# Substitutions in a minibinder against a helix-turn-helix regulator

The target is a helix-turn-helix transcriptional regulator from Actinomycetota.

Target sequence: MDGWELRERRRAAGLTLREVARAAGTAESNVAAYERGTKVARSATVERILTAVDAGADSPVHRQTLLTVPAAASELRRGLRAGWTTAELLRLVRELRSNFGHLRDDADRAVYFARPATTGDQRWDAMLAANAEDLSLRAGLPAPPWSAGHALPTFWFVGSSPSLRAYAFARSPISMQVRGVMVDPGDLAAV

Starting binder sequence: MEEDKEFLEKRFEEFIEYVEKKAEKFSPGTKKTVEKILKITEEALKSDNWYEVLEENAEELAED

This is the structural model for those sequences.
């Protein structure tokens, strides 16, 4: 592949030289030089650059087609200010859980799990932290450092009627339980 | 609510395993929450009606 085609693919994917260089483990100036044809491409380096461009082109998280944790926190903040119901807010958490299964590699996960701003509500901040840990543990991955802590001072029974609170207590994922977030796992499942 | 105490025993074993792996890293707030869960679950496991024990404790602890 020549440098012109590489540049066209990178620009079509909406990727900067910096993003491609970072993903390929090389310098921005190297990527630029390969694109201009002023540097003889080494086969392994070109393959890593092409892989980075192709991964970015197919990466829903990088192209902003999948909700990330920071974006979900922003949407939760807006929904809380707008008076959304618990059910409406939980849809964002369910979307996060569904999107996690579409992450292909550590680079996508790093974007997805970037540190969120506060939602403005301690309960929903705890839910996001607990959810990040739960997903990471189920995948055999270390949880994001920002997810540590966030234990609530009381138990929050997420959307449960009083008669179903014991059920939520017994069944809530452990990462939620240890933060006082008591949620029926069925309410976290995507439809 | 129709589930046997065996279900709760299995959940408690999983909870203990998590605590054993993570306890050194718990914040003070997490430690307090974990202690409450341990007390409630141990009480429920000693009872003939574990669901009622959980229900009573859940209602007391539900708010803020």
């Amino acid at each position: 592949m020549d440098g012109w085609e590489l540049r066209e693919r990178r620009r079509a994917a909406g990727l900067t030289l910096r993003e491609v260089a970072r993903a390929a483990g090389t310098a921005e100036s190297n990527v630029a030089a390969y694109e201009r044809g002023t540097k003889v491409a080494r086969s392994a380096t070109v393959e890593r650059i092409l892989t980075a461009v192709d991964a970015g082109a197919d990466s829903p998280v990088h192209r902003q087609t999948l909700l990330t944790v920071p974006a979900a926190a922003s949407e939760l903040r807006r929904g809380l200010r707008a008076g959304w119901t618990t059910a409406e807010l939980l849809r964002l958490v369910r979307e996060l859980r569904s999107n996690f299964g579409h992450l292909r590699d550590d680079a996508d996960r790093a974007v997805y799990f970037a540190r969120p701003a506060t939602t403005g509500d301690q309960r929903w901040d705890a839910m996001l932290a607990a959810n990040a840990e739960d997903l990471s543990l189920r995948a055999g991955l270390p949880a994001p450092p920002w997810s540590a802590g966030h234990a609530l001072p009381t138990f929050w029974f997420v959307g449960s009627s009083p008669s179903l609170r014991a059920y939520a207590f017994a069944r809530s994922p452990i990462s939620m339980q240890v933060r006082g977030v008591m949620v029926d796992p069925g309410d976290l499942a995507a439809v | 609510m129709e589930e046997d105490k065996e279900f709760l025993e299995k959940r408690f074993e999983e909870f203990i395993e998590y605590v054993e792996k993570k306890a050194e890293k718990f914040s003070p707030g997490t430690k307090k929450t974990v202690e409450k869960i341990l007390k409630i679950t141990e009480e429920a496991l000693k009872s003939d009606n574990w669901y009622e024990v959980l229900e009573e404790n859940a209602e007391e602890l539900a708010e803020d």

Every structure and outcome here is a computed prediction, not a laboratory measurement.

## Trial 1: E14L, K22P and E63L

In the starting binder, our first running best, Glu14 grazes the target's Ile174, Lys22 its Leu137, and Glu63 its Thr154 and Phe155. Should these substitutions be made, recognition is predicted to deteriorate sharply, so none is kept.

Leu14 still grazes Ile174, while the other two lose contact. Such light contacts explain little; more likely, proline, which cannot donate a backbone hydrogen bond, disturbs the binder's first helix.

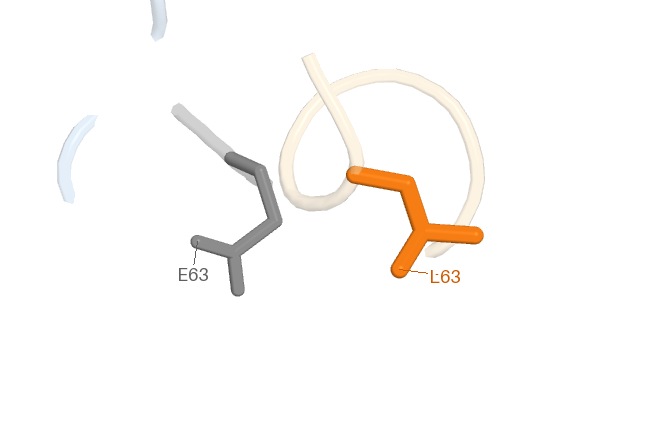
E63L, with the old binder overlaid on the new pose, the old side chain gray and the new orange; target residues, elsewhere blue, are too distant to draw. Only one of the repeated predictions is pictured each time, with dashes for its possible hydrogen bonds; the text follows the consensus of the predictions, so the two can differ.

## Trial 2: E3Q and F7Y

Binder Glu3 forms a salt bridge with target Arg171, and Phe7 rests against target Ala170 and Arg171. The variant is predicted to engage about as strongly as the running best, which stays.

Gln3 trades the bridge for contact with target Tyr167, and Tyr7 keeps only Arg171. The bridge appears dispensable.

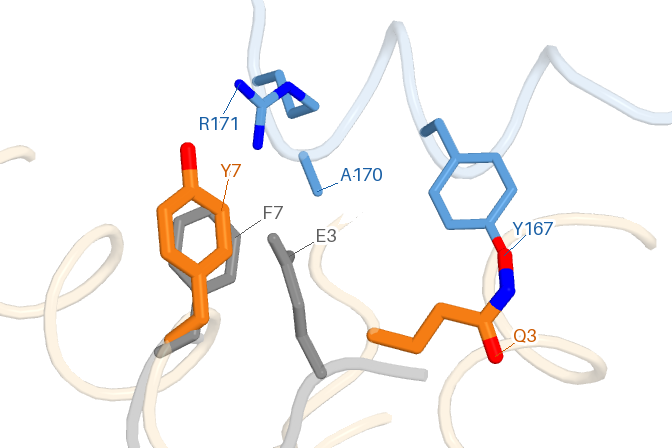
F7Y and E3Q beside target Tyr167, Ala170 and Arg171.

## Trial 3: F7Y, R11M and Y18R

Binder Phe7 covers target Ala170 and Arg171, while Arg11 hydrogen-bonds to the target backbone at Ala170 and Ser172. Tyr18 hydrogen-bonds to target Glu133 and touches Leu137, Ile174 and Val178. This combination is flagged as probably far looser in the prediction and is dropped.

The variant cannot be placed reliably, so its contacts are unknown. Since Tyr7 is tolerated in trial 2, suspicion falls on Met11, which cannot replace arginine's hydrogen bonds, and Arg18, which brings charge to a largely hydrophobic patch.

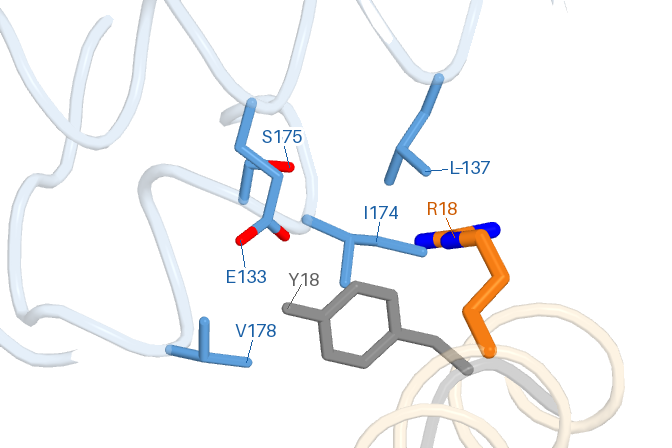
Y18R overlaid on the earlier pose, with target Glu133, Leu137, Ile174 and Val178.

## Trial 4: M1W, F15I and I37L

Binder Met1 brushes target Tyr167, Phe15 touches Ile174 and Val178, and Ile37 meets Phe169, Gln177 and Met182. With these substitutions, predicted recognition deteriorates greatly, and they are discarded.

Trp1 has no stable partner, Ile15 keeps only Ile174, and Leu37 exchanges Met182 for Val178. All remain hydrophobic, suggesting that shape matters at position 15, 37 or both.

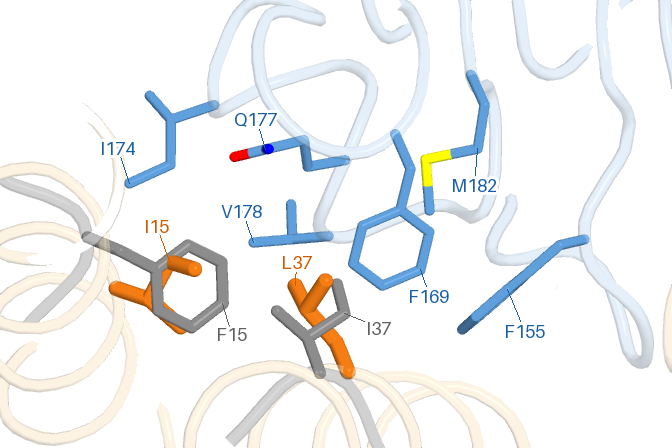
I37L and F15I among target Phe169, Ile174, Gln177, Val178 and Met182.

## Trial 5: M1F, E3R and T41K

Binder Met1 and Thr41 skim target Tyr167 and Phe169, respectively, and Glu3 pairs with Arg171. The variant is predicted to engage less strongly than the running best and is set aside.

Phe1 and Arg3 make no lasting contact, and Lys41 only skims target Phe169 and Gln177. Repulsion from Arg171, or lysine's charge beside an aromatic patch, may contribute.

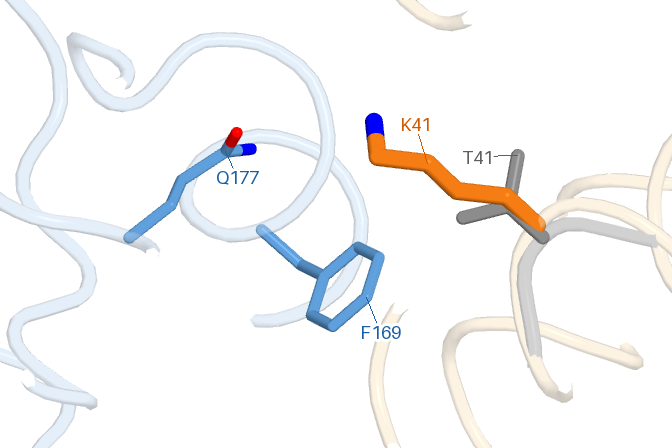
T41K near target Phe169 and Gln177.

## Trial 6: F7L, L61I and A62S

Binder Phe7 touches target Ala170 and Arg171, Leu61 lies against Phe155 and shares a backbone hydrogen bond with it, and Ala62 meets Phe157. The prediction flags this set as probably looser, so the running best stands.

Leu7 keeps only Arg171, Ile61 loses the backbone bond, and Ser62 leaves Phe157 to hydrogen-bond with target Arg165. A poorer hold by the binder's tail is a plausible cause.

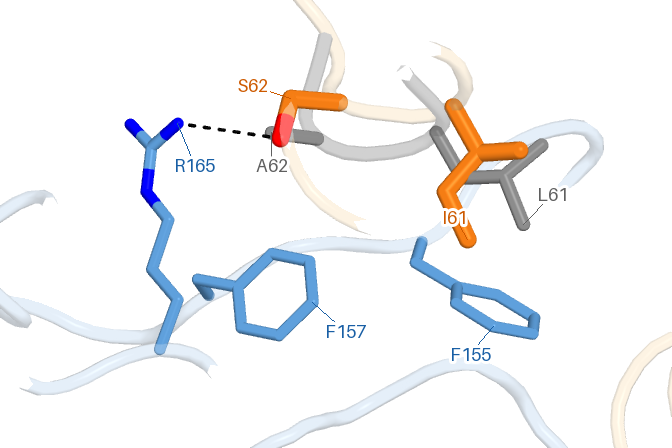
A62S and L61I with target Phe155, Phe157 and Arg165.

## Trial 7: E3D and F7E

Binder Glu3 and Phe7 both contact target Arg171, by charge and by packing. Should both be replaced, recognition is expected to continue essentially unaltered; the running best remains.

Asp3 disengages and Glu7 takes over the salt bridge. Arginine, with its hydrocarbon stem and charged tip, seems to accept either kind of neighbor.

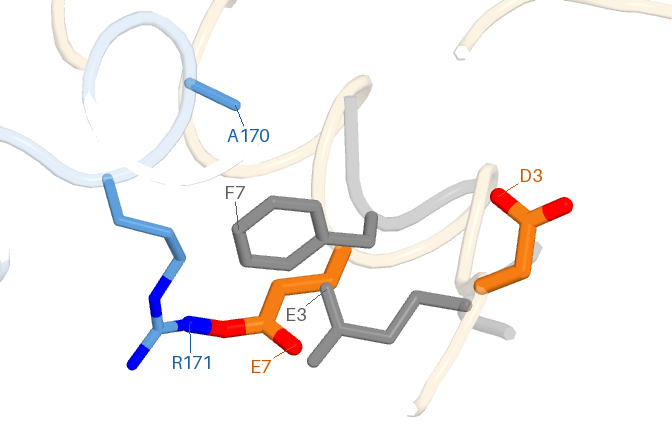
F7E and E3D beside target Ala170 and Arg171.

## Trial 8: A58V and L61N

In the binder's third helix, Ala58 touches target Phe157, and Leu61 holds Phe155 through packing and a backbone bond. The variant is predicted to engage more strongly and becomes the running best.

Val58 reaches target Phe157, Arg165 and Phe169, while Asn61 preserves both Phe155 interactions. Binder Ile37 and Ile40 also meet Phe155, and Glu63 gains a salt bridge to target Arg123. Valine probably fills space that alanine leaves empty, though neither substitution is tested alone.

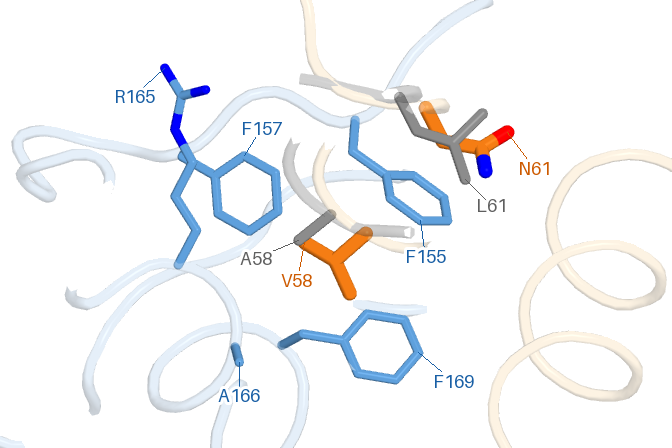
A58V and L61N against target Phe155, Phe157, Arg165 and Phe169.

## Trial 9: D4L, E14I and V34L

Binder Asp4 has no regular partner, Glu14 grazes target Ile174, and Val34 touches Val178. This trio is flagged as probably looser in the model and is not adopted.

Leu4 gains target Tyr167, Ala170 and Arg171, Ile14 settles against Ile174, and Leu34 retains Val178. However, binder Thr33 loses Val178 and Ile37 loses target Met182. Bulkier Leu34 may displace the second helix, outweighing the added contacts.

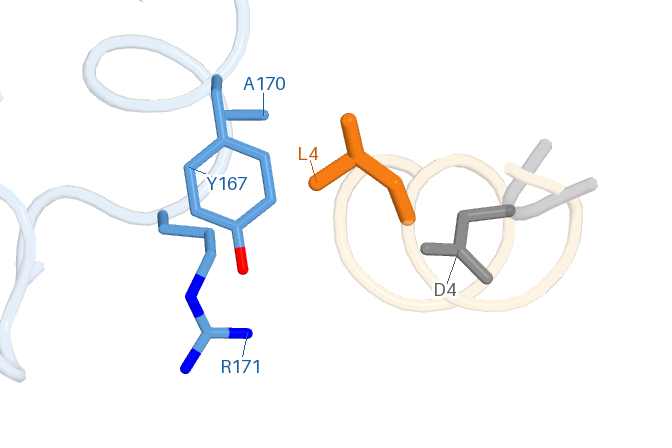
D4L beside target Tyr167, Ala170 and Arg171.

## Trial 10: E59P, N61Y and E63F

Binder Glu59 and Glu63 pair with target Arg165 and Arg123, respectively; Asn61 and Glu63 bond to the Phe155 backbone. If these substitutions are made, predicted recognition deteriorates, so they are dropped.

Both salt bridges and both backbone bonds vanish, and Tyr61 merely brushes the target. Lost charge pairing and a helix distorted by proline could each be responsible.

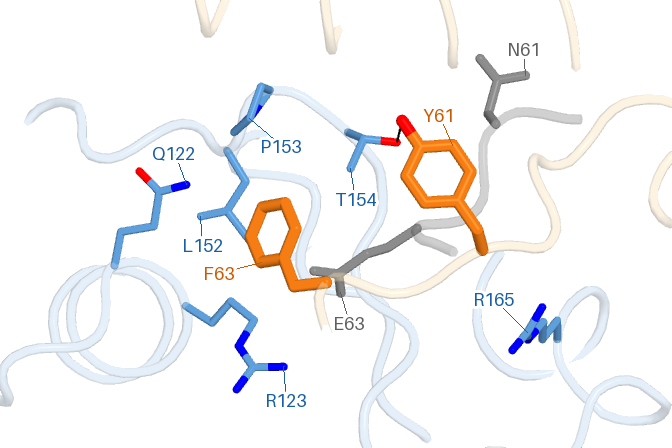
E63F and N61Y, with the old binder overlaid on the new pose, near target Arg123, Thr154 and Arg165.

## Trial 11: F15L, Y18G and E59R

Binder Phe15 and Tyr18 cover target Ile174 and Val178, Tyr18 bonds to Glu133, and Glu59 pairs with Arg165. The variant is predicted to engage far less strongly than the running best and is rejected.

Leu15 makes only glancing contact, and Gly18 and Arg59 none that lasts. Removing both rings probably strips important packing, while glycine may destabilize the helix and Arg59 may repel Arg165.

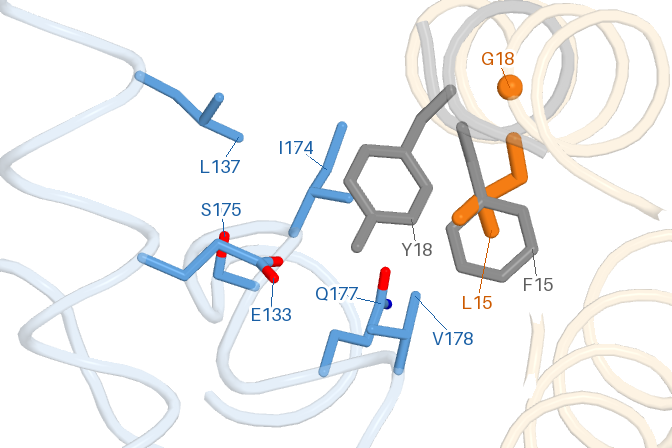
F15L and Y18G with target Glu133, Ile174, Gln177 and Val178.

## Trial 12: T33G and N61D

Binder Thr33 leans on target Val178, and Asn61 holds Phe155. The prediction marks this pair as probably looser, leaving the running best unchanged.

Asp61 keeps the Phe155 interactions, but Gly33 loses contact. The missing side chain and glycine's flexibility are the likelier causes, although the added charge cannot be excluded.

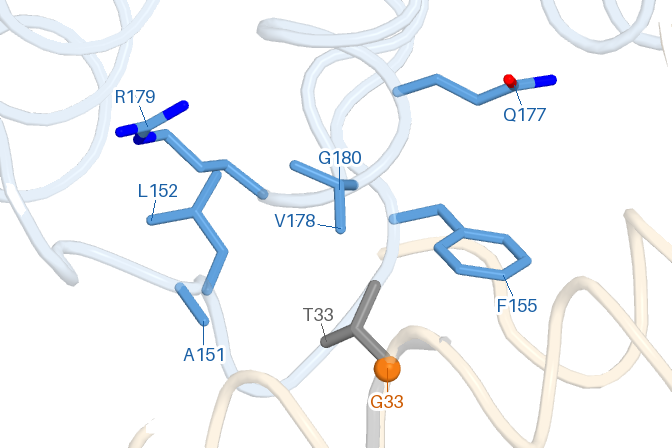
T33G near target Phe155, Val178 and Arg179.

## Trial 13: T30E and T33M

Binder Thr30 skims target Gly149, Ala151 and Val178, and Thr33 touches Val178. Should both change, predicted recognition stays about level, and neither substitution is retained.

Met33 spreads across target Thr154, Phe155 and Val178 through Gly180. Glu30 forms a salt bridge with target Arg179 but also approaches Glu133, whose like charge may cancel the gains.

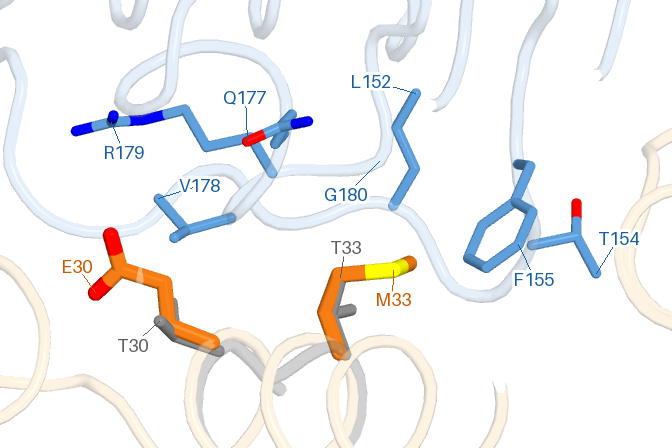
T33M and T30E among target Thr154, Phe155, Val178, Arg179 and Gly180.

## Trial 14: Y18H, T30I and E63D

Binder Tyr18 contacts target Glu133, Ile174 and Val178, Thr30 skims Gly149, Ala151 and Val178, and Glu63 holds Arg123 and Phe155. The variant is predicted to engage about as strongly as the running best, which is kept.

His18 retains only Ile174, and Asp63 only its Phe155 backbone bond. Ile30 nestles against target Gly149, Val178 and Arg179. Either this compensates, or the lost interactions matter little.

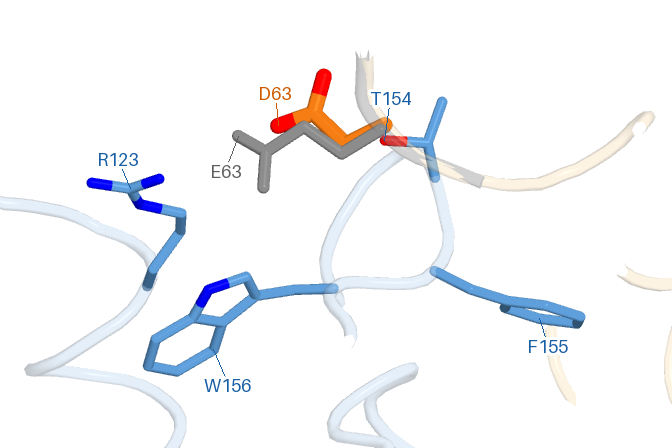
E63D with target Arg123, Thr154, Phe155 and Trp156.

## Trial 15: F7E, L8F and R11Q

Binder Phe7 covers target Ala170 and Arg171, Leu8 grazes Ala170, and Arg11 bonds to the Ala170 and Ser172 backbone. Modelled binding is probably indistinguishable from that of the running best, which stays.

Glu7 pairs with Arg171, Phe8 rests on Ala170, and Gln11 keeps the Ser172 bond. Glutamine's amide apparently does part of arginine's job.

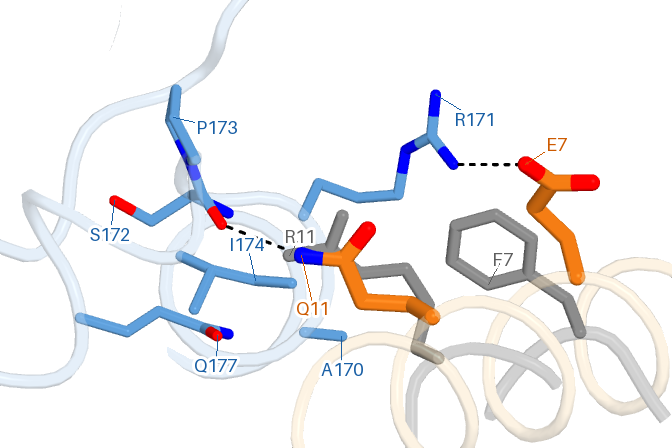
R11Q and F7E beside target Ala170, Arg171 and Ser172.

## Trial 16: T33V, E55Q and E59D

Binder Thr33 touches target Val178, Glu55 touches Ala166, and Glu59 pairs with Arg165. Should these substitutions be made, recognition is predicted to improve, so all three join the running best.

Val33 adds contact with target Arg179, Gln55 hydrogen-bonds to the target backbone at Pro162 and Ala166, and Asp59 keeps the salt bridge. Unlike glutamate, glutamine can donate to backbone carbonyls, and valine is more hydrophobic than threonine. Either could explain the gain.

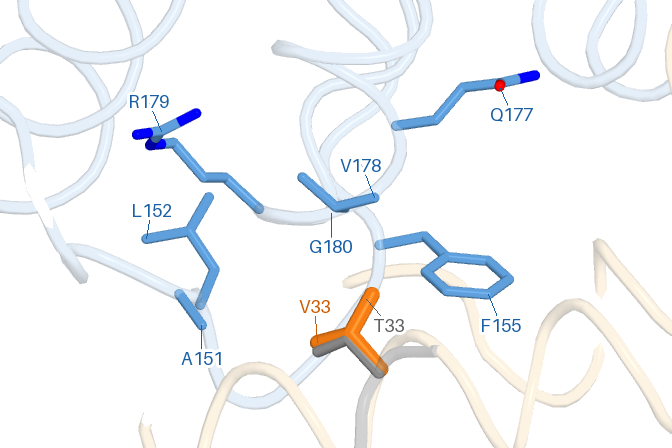
T33V near target Phe155, Val178 and Arg179.

## The resulting design

The best design overall comes from trial 16 and carries T33V, E55Q, A58V, E59D and L61N. It is predicted to bind better than the start, with a confidently modelled interface.

Final sequence: MEEDKEFLEKRFEEFIEYVEKKAEKFSPGTKKVVEKILKITEEALKSDNWYEVLQENVDENAED

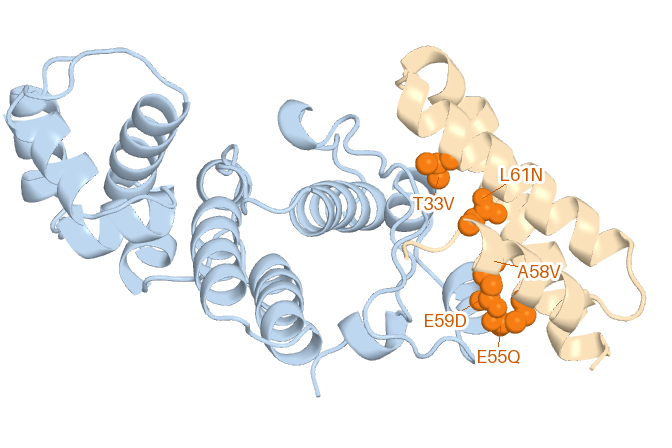
The final complex, with the target pale blue, the binder pale orange and the changed side chains as orange spheres.

## What this target wants from a binder

Because the substitutions come in groups, preferences at single positions are inferences. The predictions favor a well-fitted hydrophobic center. Aromatic rings at binder positions 15 and 18 cover target Ile174 and Val178, valines at 33 and 34 meet Val178, and binder Ile37, Ile40, Leu54 and Val58 cover the target's Phe155, Phe157 and Phe169.

Around that center, they favor hydrogen-bond donors at binder positions 11 and 55 for the target backbone, an acid at 59 for target Arg165, and backbone pairing from 61 and 63 to target Phe155. Binder Glu63 also reaches target Arg123, while position 7 accepts an aromatic ring or glutamate.

The predictions disfavor variants that put proline or glycine in the binder's helices, replace its Phe15 with an aliphatic residue, or turn its acids near target arginines positive. Extra contacts alone do not ensure tighter predicted binding, particularly when existing packing is lost.